# Side-chain replacements in a minibinder against an Acidithiobacillus DsrE family protein

The target is a DsrE family protein from Acidithiobacillus: MKQLIILVTTLNMENLVAITDIFDGARAASDDYHVEIILTGESGIIATLQAAENGLDVKLMYSIYESMRTAKSSGVKINICERSIEWCNLNNNKLIPEIDSIVSSQYIMERSTPDTYVVYL

The starting design is a 90-residue minibinder: SEEEELRKIIKMLKPNVNGPNKYVRKAIQEAIKNGFSIEQIAEKMLDFLKKFQASPGKAAKIRQDLAKLLGISDSDVMTLALMSMLAFQN

The two are predicted to dock like this:
């Protein structure tokens, strides 16, 4: 089965709701691909319970976490980039258990092989 | 080119009408049930992808509008959108 990396690059606090659509699409793709989502930029804010304390709607965060768990139950891996942790100021925060690992930019480059599809969303 | 992208989406959709991926199959079959041809679905998906990439802040609204038009769920739109983007890489 081929590898698919979904880099979440375009989301910010104002449009974060779209991340649930990304998780749902990843779940659907997981029937055909080994799917890995990498949170970058401001999308990393979802990786901590403190997201609600930062002014995010509780109902939105619940729906994000639910879609995340549904994708993971289908085998989707959800990782966060080191730079996203730095950007979101999460170095002293515990990450939610739905995050599988923290990855570097070197990891991303090493995974960009000819048999791996990369999509930026 | 736009013509090549459209052709690739059509090439992706046709075998998936009755293909093994239940999420993709469901999305296509529901849109067909609602009166859209494979070519029309592909045209709408290409238009969506251009808007989605041009205005990420409006992505949720653009997705919801397309879902309503095709008579499929918001998740189904994103399923087809992702598969369409993957089709461009093949």
């Amino acid at each position: 089965m081929k590898q698919l990396i979904i880099l979440v690059t375009t989301l910010n606090m104002e449009n974060l709701v779209a991340i649930t659509d990304i998780f749902d699409g990843a779940r659907a793709a997981s029937d055909d691909y080994h799917v890995e989502i990498i949170l970058t930029g401001e999308s990393g804010i979802i990786a901590t319970l403190q997201a609600a304390e930062n002014g995010l709607d509780v109902k939105l965060m619940y729906s994000i976490y639910e879609s995340m768990r549904t994708a993971k139950s289908s085998g989707v891996k959800i990782n966060i980039c080191e730079r996203s942790i730095e950007w979101c100021n999460l170095n002293n925060n515990k990450l939610i258990p739905e995050i599988d690992s923290i990855v570097s930019s070197q990891y991303i480059m090493e995974r960009s092989t000819p048999d791996t599809y990369v999509v930026y969303l | 080119s736009e013509e090549e992208e459209l052709r690739k989406i059509i090439k992706m959709l046709k075998p998936n009408v009755n293909g093994p991926n239940k999420y993709v199959r469901k999305a296509i079959q529901e849109a067909i049930k609602n009166g859209f041809s494979i070519e029309q679905i592909a045209e709408k998906m290409l238009d969506f992808l251009k808007k989605f990439q041009a205005s990420p802040g409006k992505a949720a609204k653009i997705r919801q509008d397309l879902a309503k038009l095709l008579g499929i769920s918001d998740s189904d739109v994103m399923t087809l959108a992702l598969m369409s983007m993957l089709a461009f890489q093949n």

The site on the target has two parts. A helical stretch presents small residues (Gly25, Ala28, Ala29) among acidic ones (Asp21, Asp24, Asp31, Asp32). Beside it, strands supply a largely hydrophobic surface that includes Leu4, Ile6, Tyr117, Val119 and Leu121. The binder lays its fifth helix across both parts, with other helices and loops contributing further contacts.

None of these binders has been made or assayed, so every structure and binding effect is a computed prediction. Each candidate is built from and compared with the working design, meaning the best design so far. A replacement is carried forward only if it improves on that design.

## 1. p.Tyr23Trp

The predicted effect of p.Tyr23Trp on binding is negative. Tyr23, in the binder's second helix, rests against target Arg27, Ala28 and Asp31. With tryptophan, the binder cannot be placed reliably. The larger ring may fit poorly, but there are no dependable new contacts to confirm this. Tyrosine stays.

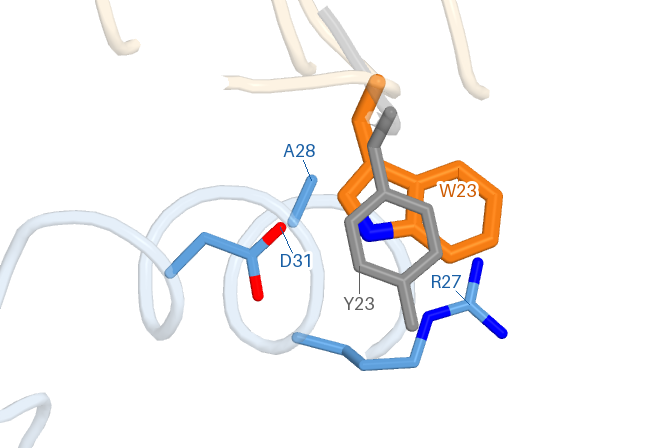
Binder p.Tyr23Trp, with the old side chain in gray, the new one in orange, and target Arg27, Ala28 and Asp31 in blue. Dashes in these pictures mark polar contacts in a single prediction; only those that persist from model to model count as bonds in the text.

## 2. p.Leu82Ile

With p.Leu82Ile, the binder's modelled hold on the target is tighter. Leu82, in the fifth helix, touches target Gly25 and Val119; isoleucine keeps Gly25 and exchanges Val119 for Leu121. The two side chains are equal in size, but isoleucine branches nearer the backbone, so the gain probably reflects a better shape for the space between the target's helix and strands. Ile82 enters the working design.

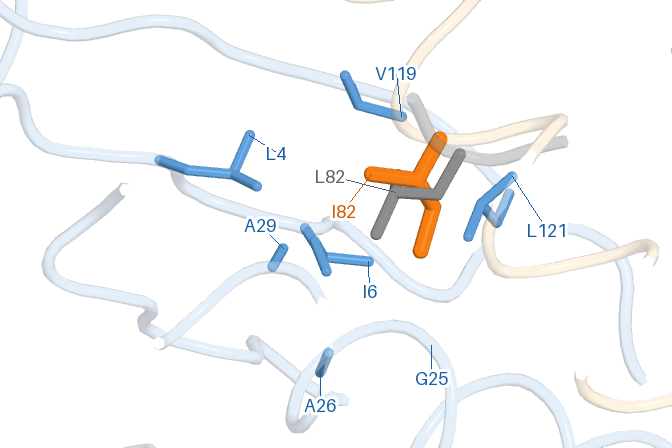
Binder p.Leu82Ile among target residues including Ile6, Gly25, Val119 and Leu121.

## 3. p.Gln89Asn

Predicted affinity for p.Gln89Asn shows a large decline from the working design. Near the end of the fifth helix, Gln89 lies against target Tyr117 and hydrogen-bonds to the backbone of Val118. Asparagine keeps the Tyr117 contact but loses the bond, and the binder shifts. Its side chain is one methylene shorter, which likely leaves the amide unable to reach the strand. Gln89 stays.

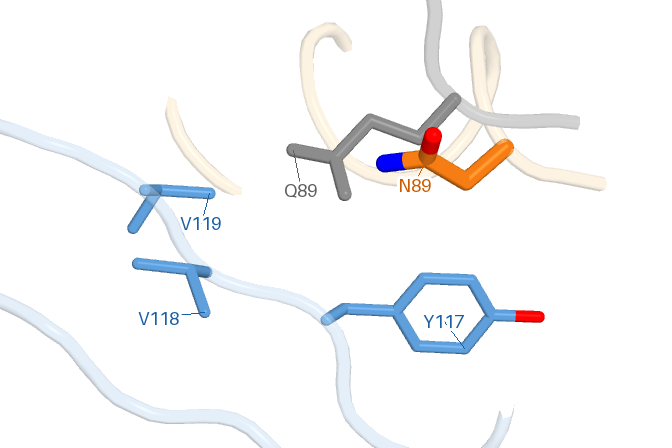
Binder p.Gln89Asn beside target Tyr117, Val118 and Val119.

## 4. p.Thr79Gly

The computed effect of p.Thr79Gly on binding is strongly negative. Binder Thr79 sits against target Ala28, whereas glycine only grazes Gly25. Removing the side chain probably leaves a gap between the two helices, and glycine's flexibility may also weaken the binder's fifth helix. Threonine is retained.

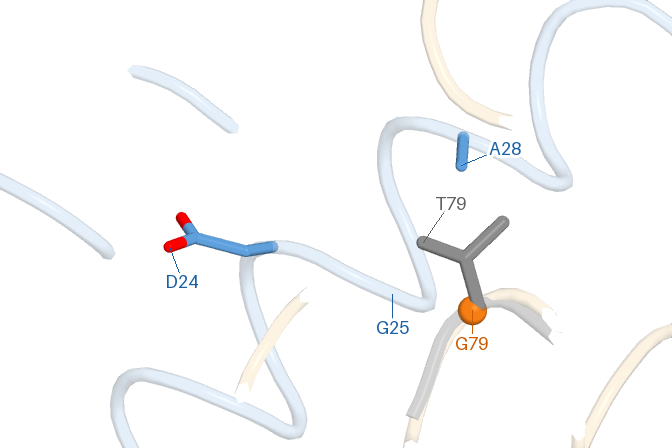
Binder p.Thr79Gly opposite target Asp24, Gly25 and Ala28.

## 5. p.Ile82Trp

The replacement is p.Ile82Trp, and the predicted hold is much looser. Binder Ile82 fits against target Gly25 and Leu121, while the tryptophan candidate has no trustworthy bound arrangement. A plausible reading is that the indole ring is too bulky for this space. The working design is unchanged.

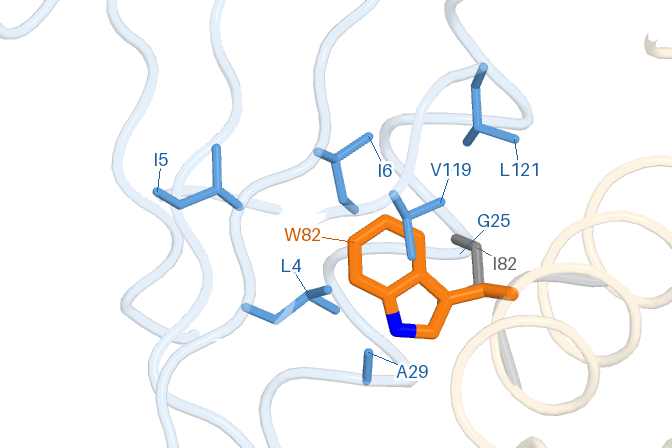
Binder p.Ile82Trp, overlaid on the earlier design's pose, near target Leu4, Ile6, Gly25 and Leu121.

## 6. p.Phe52Ser

For p.Phe52Ser, expected affinity falls far below that of the working design. Phe52 reaches from the binder's third helix to target Leu121. Serine makes no lasting contact, although binder Ala60 now meets target Asn15. A small polar group presumably cannot replace the hydrophobic cover that the ring gives Leu121. Phe52 stays.

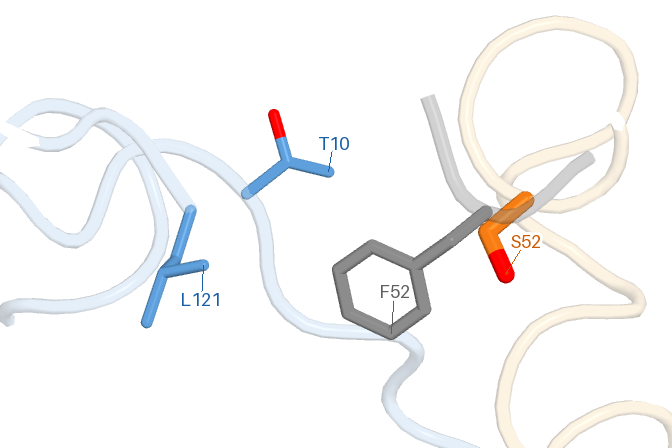
Binder p.Phe52Ser with target Thr10 and Leu121.

## 7. p.Ile82Gly

The modelled effect of p.Ile82Gly on binding is strongly negative. Glycine removes the binder side chain that touches target Gly25 and Leu121, and no reliable placement emerges. An unfilled hydrophobic space and a more flexible helix are both possible causes. Ile82 remains.

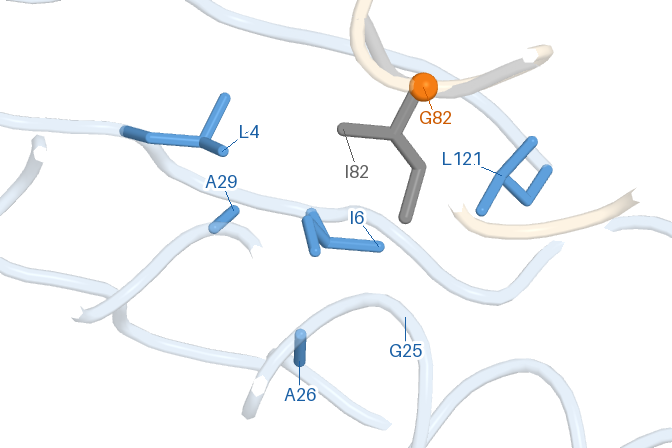
Binder p.Ile82Gly, overlaid on the earlier design's pose, near target Ile6, Gly25 and Leu121.

## 8. p.Ile82Thr

With p.Ile82Thr, the computed hold is much looser. Once again, isoleucine's contacts with target Gly25 and Leu121 give way to an uncertain pose. Threonine branches at the same carbon as isoleucine but is smaller and carries a hydroxyl. Branching alone therefore seems insufficient: the position appears to need a nonpolar side chain of suitable volume. Isoleucine is kept.

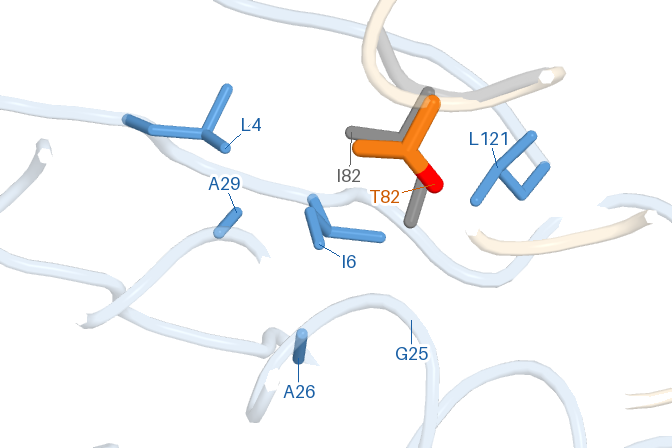
Binder p.Ile82Thr among target residues including Leu4, Ile6, Gly25 and Leu121.

## 9. p.Ala60Lys

Predicted affinity for p.Ala60Lys declines from the working design. Ala60, in the binder's fourth helix, only brushes target Asn15 and Ala18, and lysine finds no consistent partner. Such faint contacts do not explain the decline, but notice that adding positive charge against an acidic site does not guarantee a salt bridge. Ala60 stays.

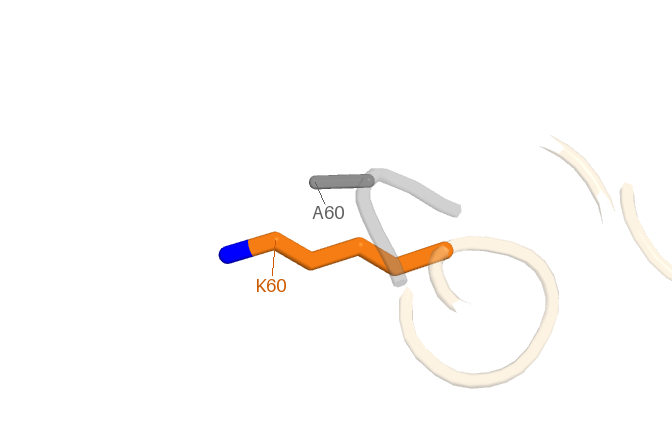
Binder p.Ala60Lys, with the old binder overlaid on the new pose and no target residue near enough to draw.

## 10. p.Asp74Thr

The predicted effect of p.Asp74Thr on binding is positive. Asp74, in the fifth helix, puts a negative charge close to target Asp21. Threonine is neutral and hydrogen-bonds to that same residue, so the gain likely comes from exchanging repulsion for attraction.

The neighboring binder residue also adjusts. Ser75 gives up its side-chain hydrogen bonds to target Asp21 and Asp24, and instead rests against Asp21 and bonds to it through the binder backbone. Thr74 joins Ile82 in the working design.

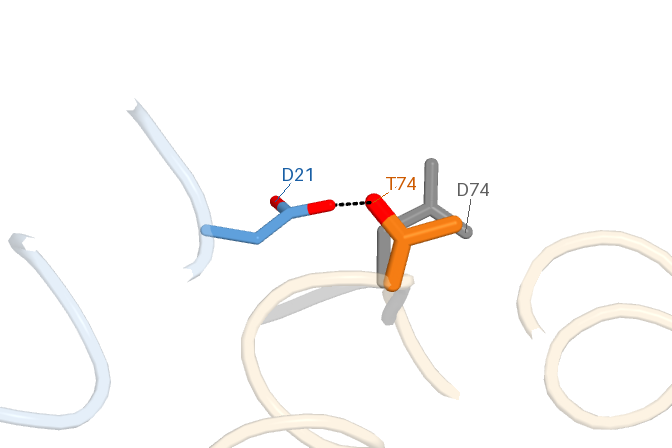
Binder p.Asp74Thr beside target Asp21.

## 11. p.Ile82Trp

The replacement is p.Ile82Trp, now with Thr74 present, and the modelled hold is again much looser. This time the contacts can be read. Tryptophan keeps target Gly25, hydrogen-bonds to its backbone and touches Ala29 and Tyr33, but loses Leu121. Elsewhere, binder Asn21, Pro56 and Leu86 gain contacts, while Ser75 stops packing against target Asp21. The additions apparently cannot offset a poor fit at position 82, so isoleucine stays.

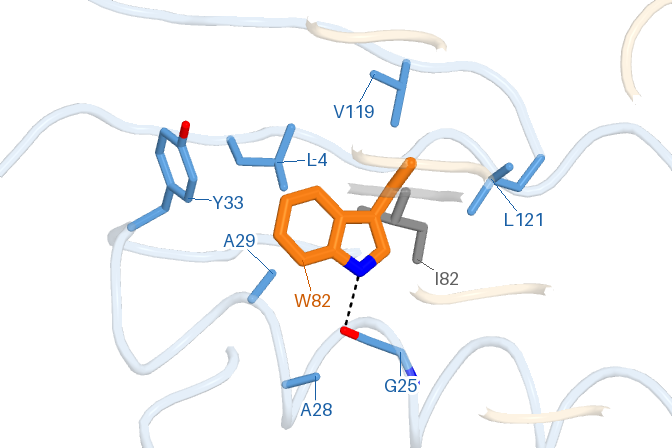
Binder p.Ile82Trp among target residues including Gly25, Ala29, Tyr33 and Leu121.

## 12. p.Tyr23Lys

For p.Tyr23Lys, computed affinity shows no real departure from the working design. Lysine keeps none of tyrosine's contacts with target Arg27, Ala28 and Asp31, and the binder repositions. Binder Phe52 moves from target Leu121 to Ala18, Asp21 and Ile22, while binder Asn21 loses its bond to the target's Ala28 backbone and binder Pro56 leaves target Thr10. The new packing may balance these losses. With no improvement, Tyr23 is kept.

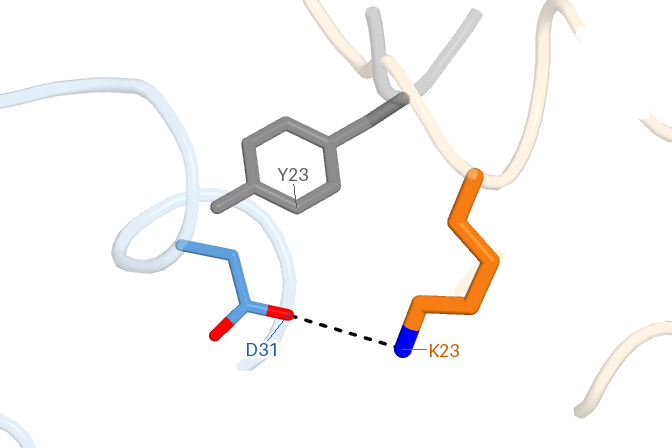
Binder p.Tyr23Lys near target Asp31, with the old binder overlaid on the new pose.

## 13. p.Ser75Asn

The expected effect of p.Ser75Asn on binding is strongly negative. Binder Ser75 lies against target Asp21 and Asp24, with its backbone bonded to Asp21. Asparagine preserves all of this and adds a hydrogen bond to Asp24, so the contacts do not account for the result. Crowding, or the cost of stripping water from a larger polar group, might contribute. Ser75 stays.

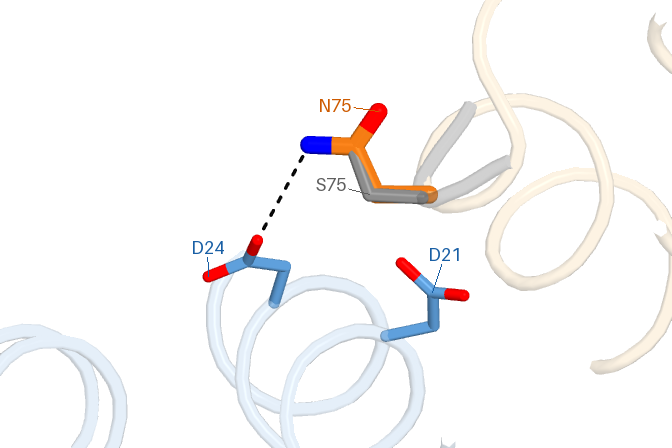
Binder p.Ser75Asn with target Asp21 and Asp24.

## 14. p.Thr74Ser

With p.Thr74Ser, the predicted hold is looser. Serine keeps the hydrogen bond to target Asp21, and binder Phe52, Met78 and Leu86 even gain packing, which leaves the decline unexplained by contacts. Threonine's extra methyl group may help orient its hydroxyl. Thr74 is retained.

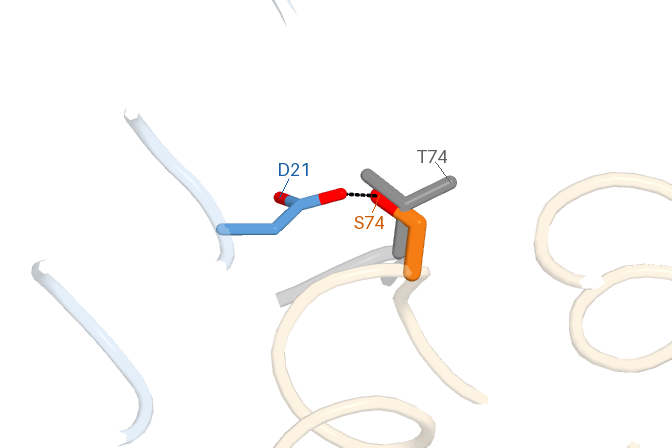
Binder p.Thr74Ser beside target Asp21.

## 15. p.Met83Glu

Modelled affinity for p.Met83Glu drops below that of the working design. Met83, in the fifth helix, touches target Ala29. Glutamate instead brings a negative charge near target Asp32, and binder Ser75 loses its packing against target Asp21. Like-charge repulsion is the probable cause, echoing the original aspartate at position 74. Met83 stays.

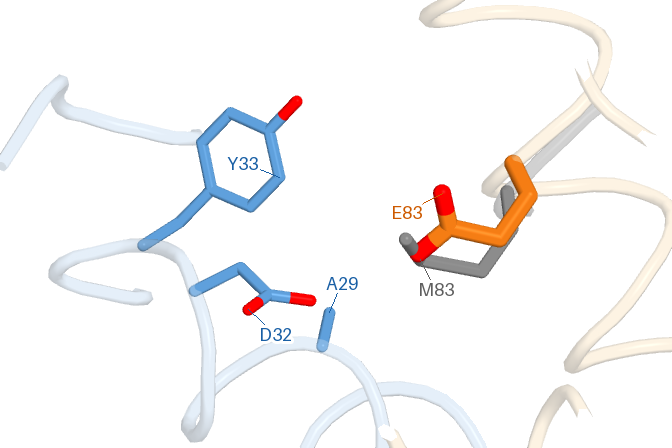
Binder p.Met83Glu near target Ala29, Asp32 and Tyr33.

## 16. p.Leu86Val

The predicted effect of p.Leu86Val on binding is strongly positive. At this fifth-helix position, leucine and valine both touch target Leu4, Tyr33 and Tyr117. The differences appear elsewhere: binder Asn21 settles against target Asp32, binder Gln53 hydrogen-bonds to the backbone of target Tyr120, and the backbone of binder Pro56 bonds to target Asn15.

The shorter side chain may let the whole binder seat better while still covering the same hydrophobic patch. Val86 is carried forward with Thr74 and Ile82.

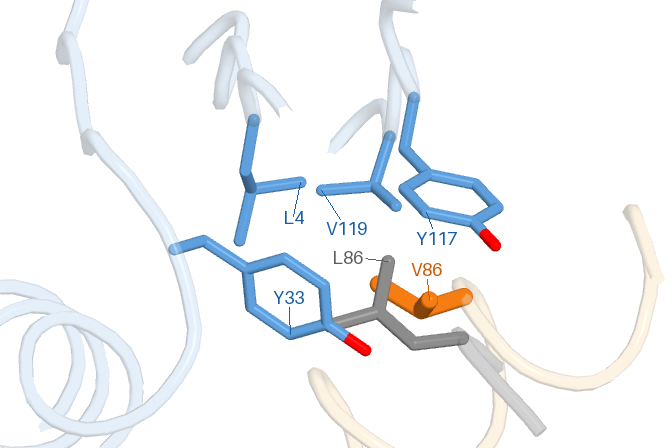
Binder p.Leu86Val among target Leu4, Tyr33, Tyr117 and Val119.

## 17. p.Phe88Ile

The replacement is p.Phe88Ile, and the computed hold is neither appreciably tighter nor looser. Although position 88 belongs to the fifth helix, neither side chain engages the target consistently, which probably explains the tolerance. Binder Met78 gains contact with target Ile22, while the new bonds from binder Gln53 and Pro56 disappear. This cautions against crediting those bonds alone for the previous gain. Phe88 stays.

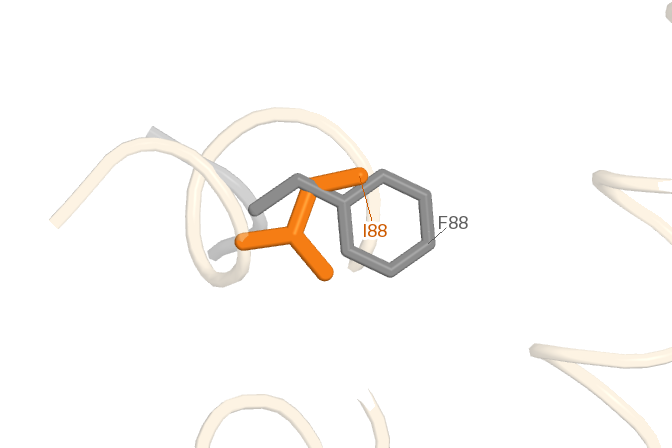
Binder p.Phe88Ile, with no target residue near enough to draw.

## 18. p.Thr74Val

Expected affinity for p.Thr74Val declines from the working design. Valine resembles threonine in shape but lacks the hydroxyl, so it touches target Asp21 without a hydrogen bond. Binder Ser75 regains its side-chain bonds to target Asp21 and Asp24, but binder Gln53 and Pro56 lose their hydrogen bonds, and Arg63 leaves target Ala18. Together with the serine candidate, this suggests that both hydroxyl and branching matter. Thr74 remains.

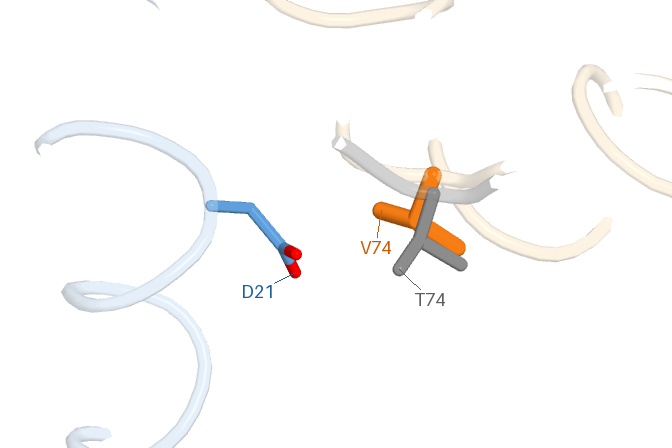
Binder p.Thr74Val beside target Asp21.

## 19. p.Arg63Ala

The modelled effect of p.Arg63Ala on binding is roughly neutral. Arg63, in the fourth helix, lies against target Ala18 and Asp21 and forms a salt bridge with the latter. Alanine loses these contacts. Binder Ser75, however, trades its packing against target Asp21 for side-chain hydrogen bonds to Asp21 and Asp24, and binder Met78 reaches target Ile22. These changes may compensate, or the salt bridge may contribute little overall. Arg63 is kept.

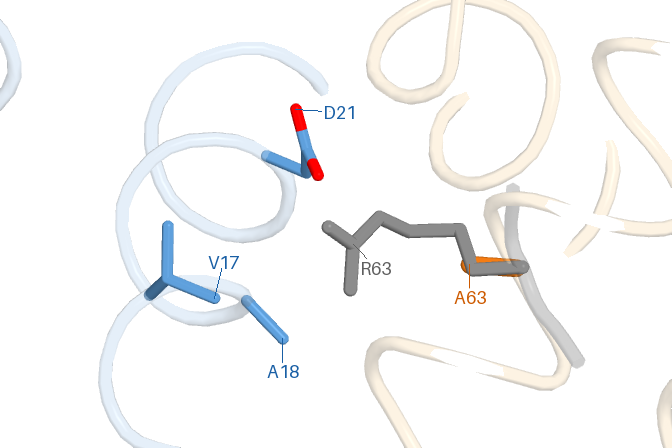
Binder p.Arg63Ala near target Val17, Ala18 and Asp21.

## The final design and what the target wants

The best design overall is candidate 16, p.Asp74Thr + p.Leu82Ile + p.Leu86Val: SEEEELRKIIKMLKPNVNGPNKYVRKAIQEAIKNGFSIEQIAEKMLDFLKKFQASPGKAAKIRQDLAKLLGISTSDVMTLAIMSMVAFQN

It is predicted to bind far better than the starting design, and its interface is modelled with confidence.

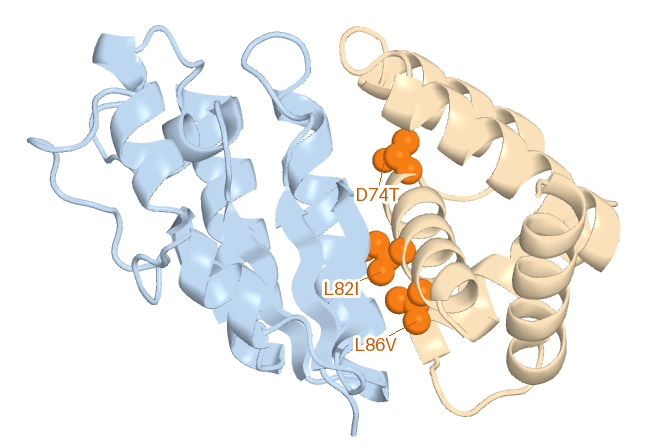
The whole final complex, with the target in pale blue, the binder in pale orange, and the side chains of binder Thr74, Ile82 and Val86 as orange spheres.

The predictions favor a fifth helix with closely fitted aliphatic side chains. Of those tried, isoleucine is preferred at binder position 82, against target Ile6, Gly25 and Leu121, and valine at 86, against target Leu4, Tyr33 and Tyr117. They also favor keeping binder Phe52 on target Leu121, binder Thr79 on target Ala28, and an uncharged methionine at 83. Binder Met78 and Met85 extend the packing, and Asn21 and Asn90 add hydrogen bonds, though no candidate tests these positions.

For polar contacts, the predictions favor specific shapes and lengths: threonine at binder position 74 to bond with target Asp21, a small serine at 75, and glutamine at 89 to reach the backbone of target Val118. Binder positions 63 and 88 appear more forgiving, while 23 accepts lysine, with a shifted pose, but fares worse with tryptophan.

The predictions disfavor acidic side chains near target Asp21 or Asp32, lysine at binder position 60, loss of side-chain packing at 52 or 79, and a bulky, polar or absent side chain at 82.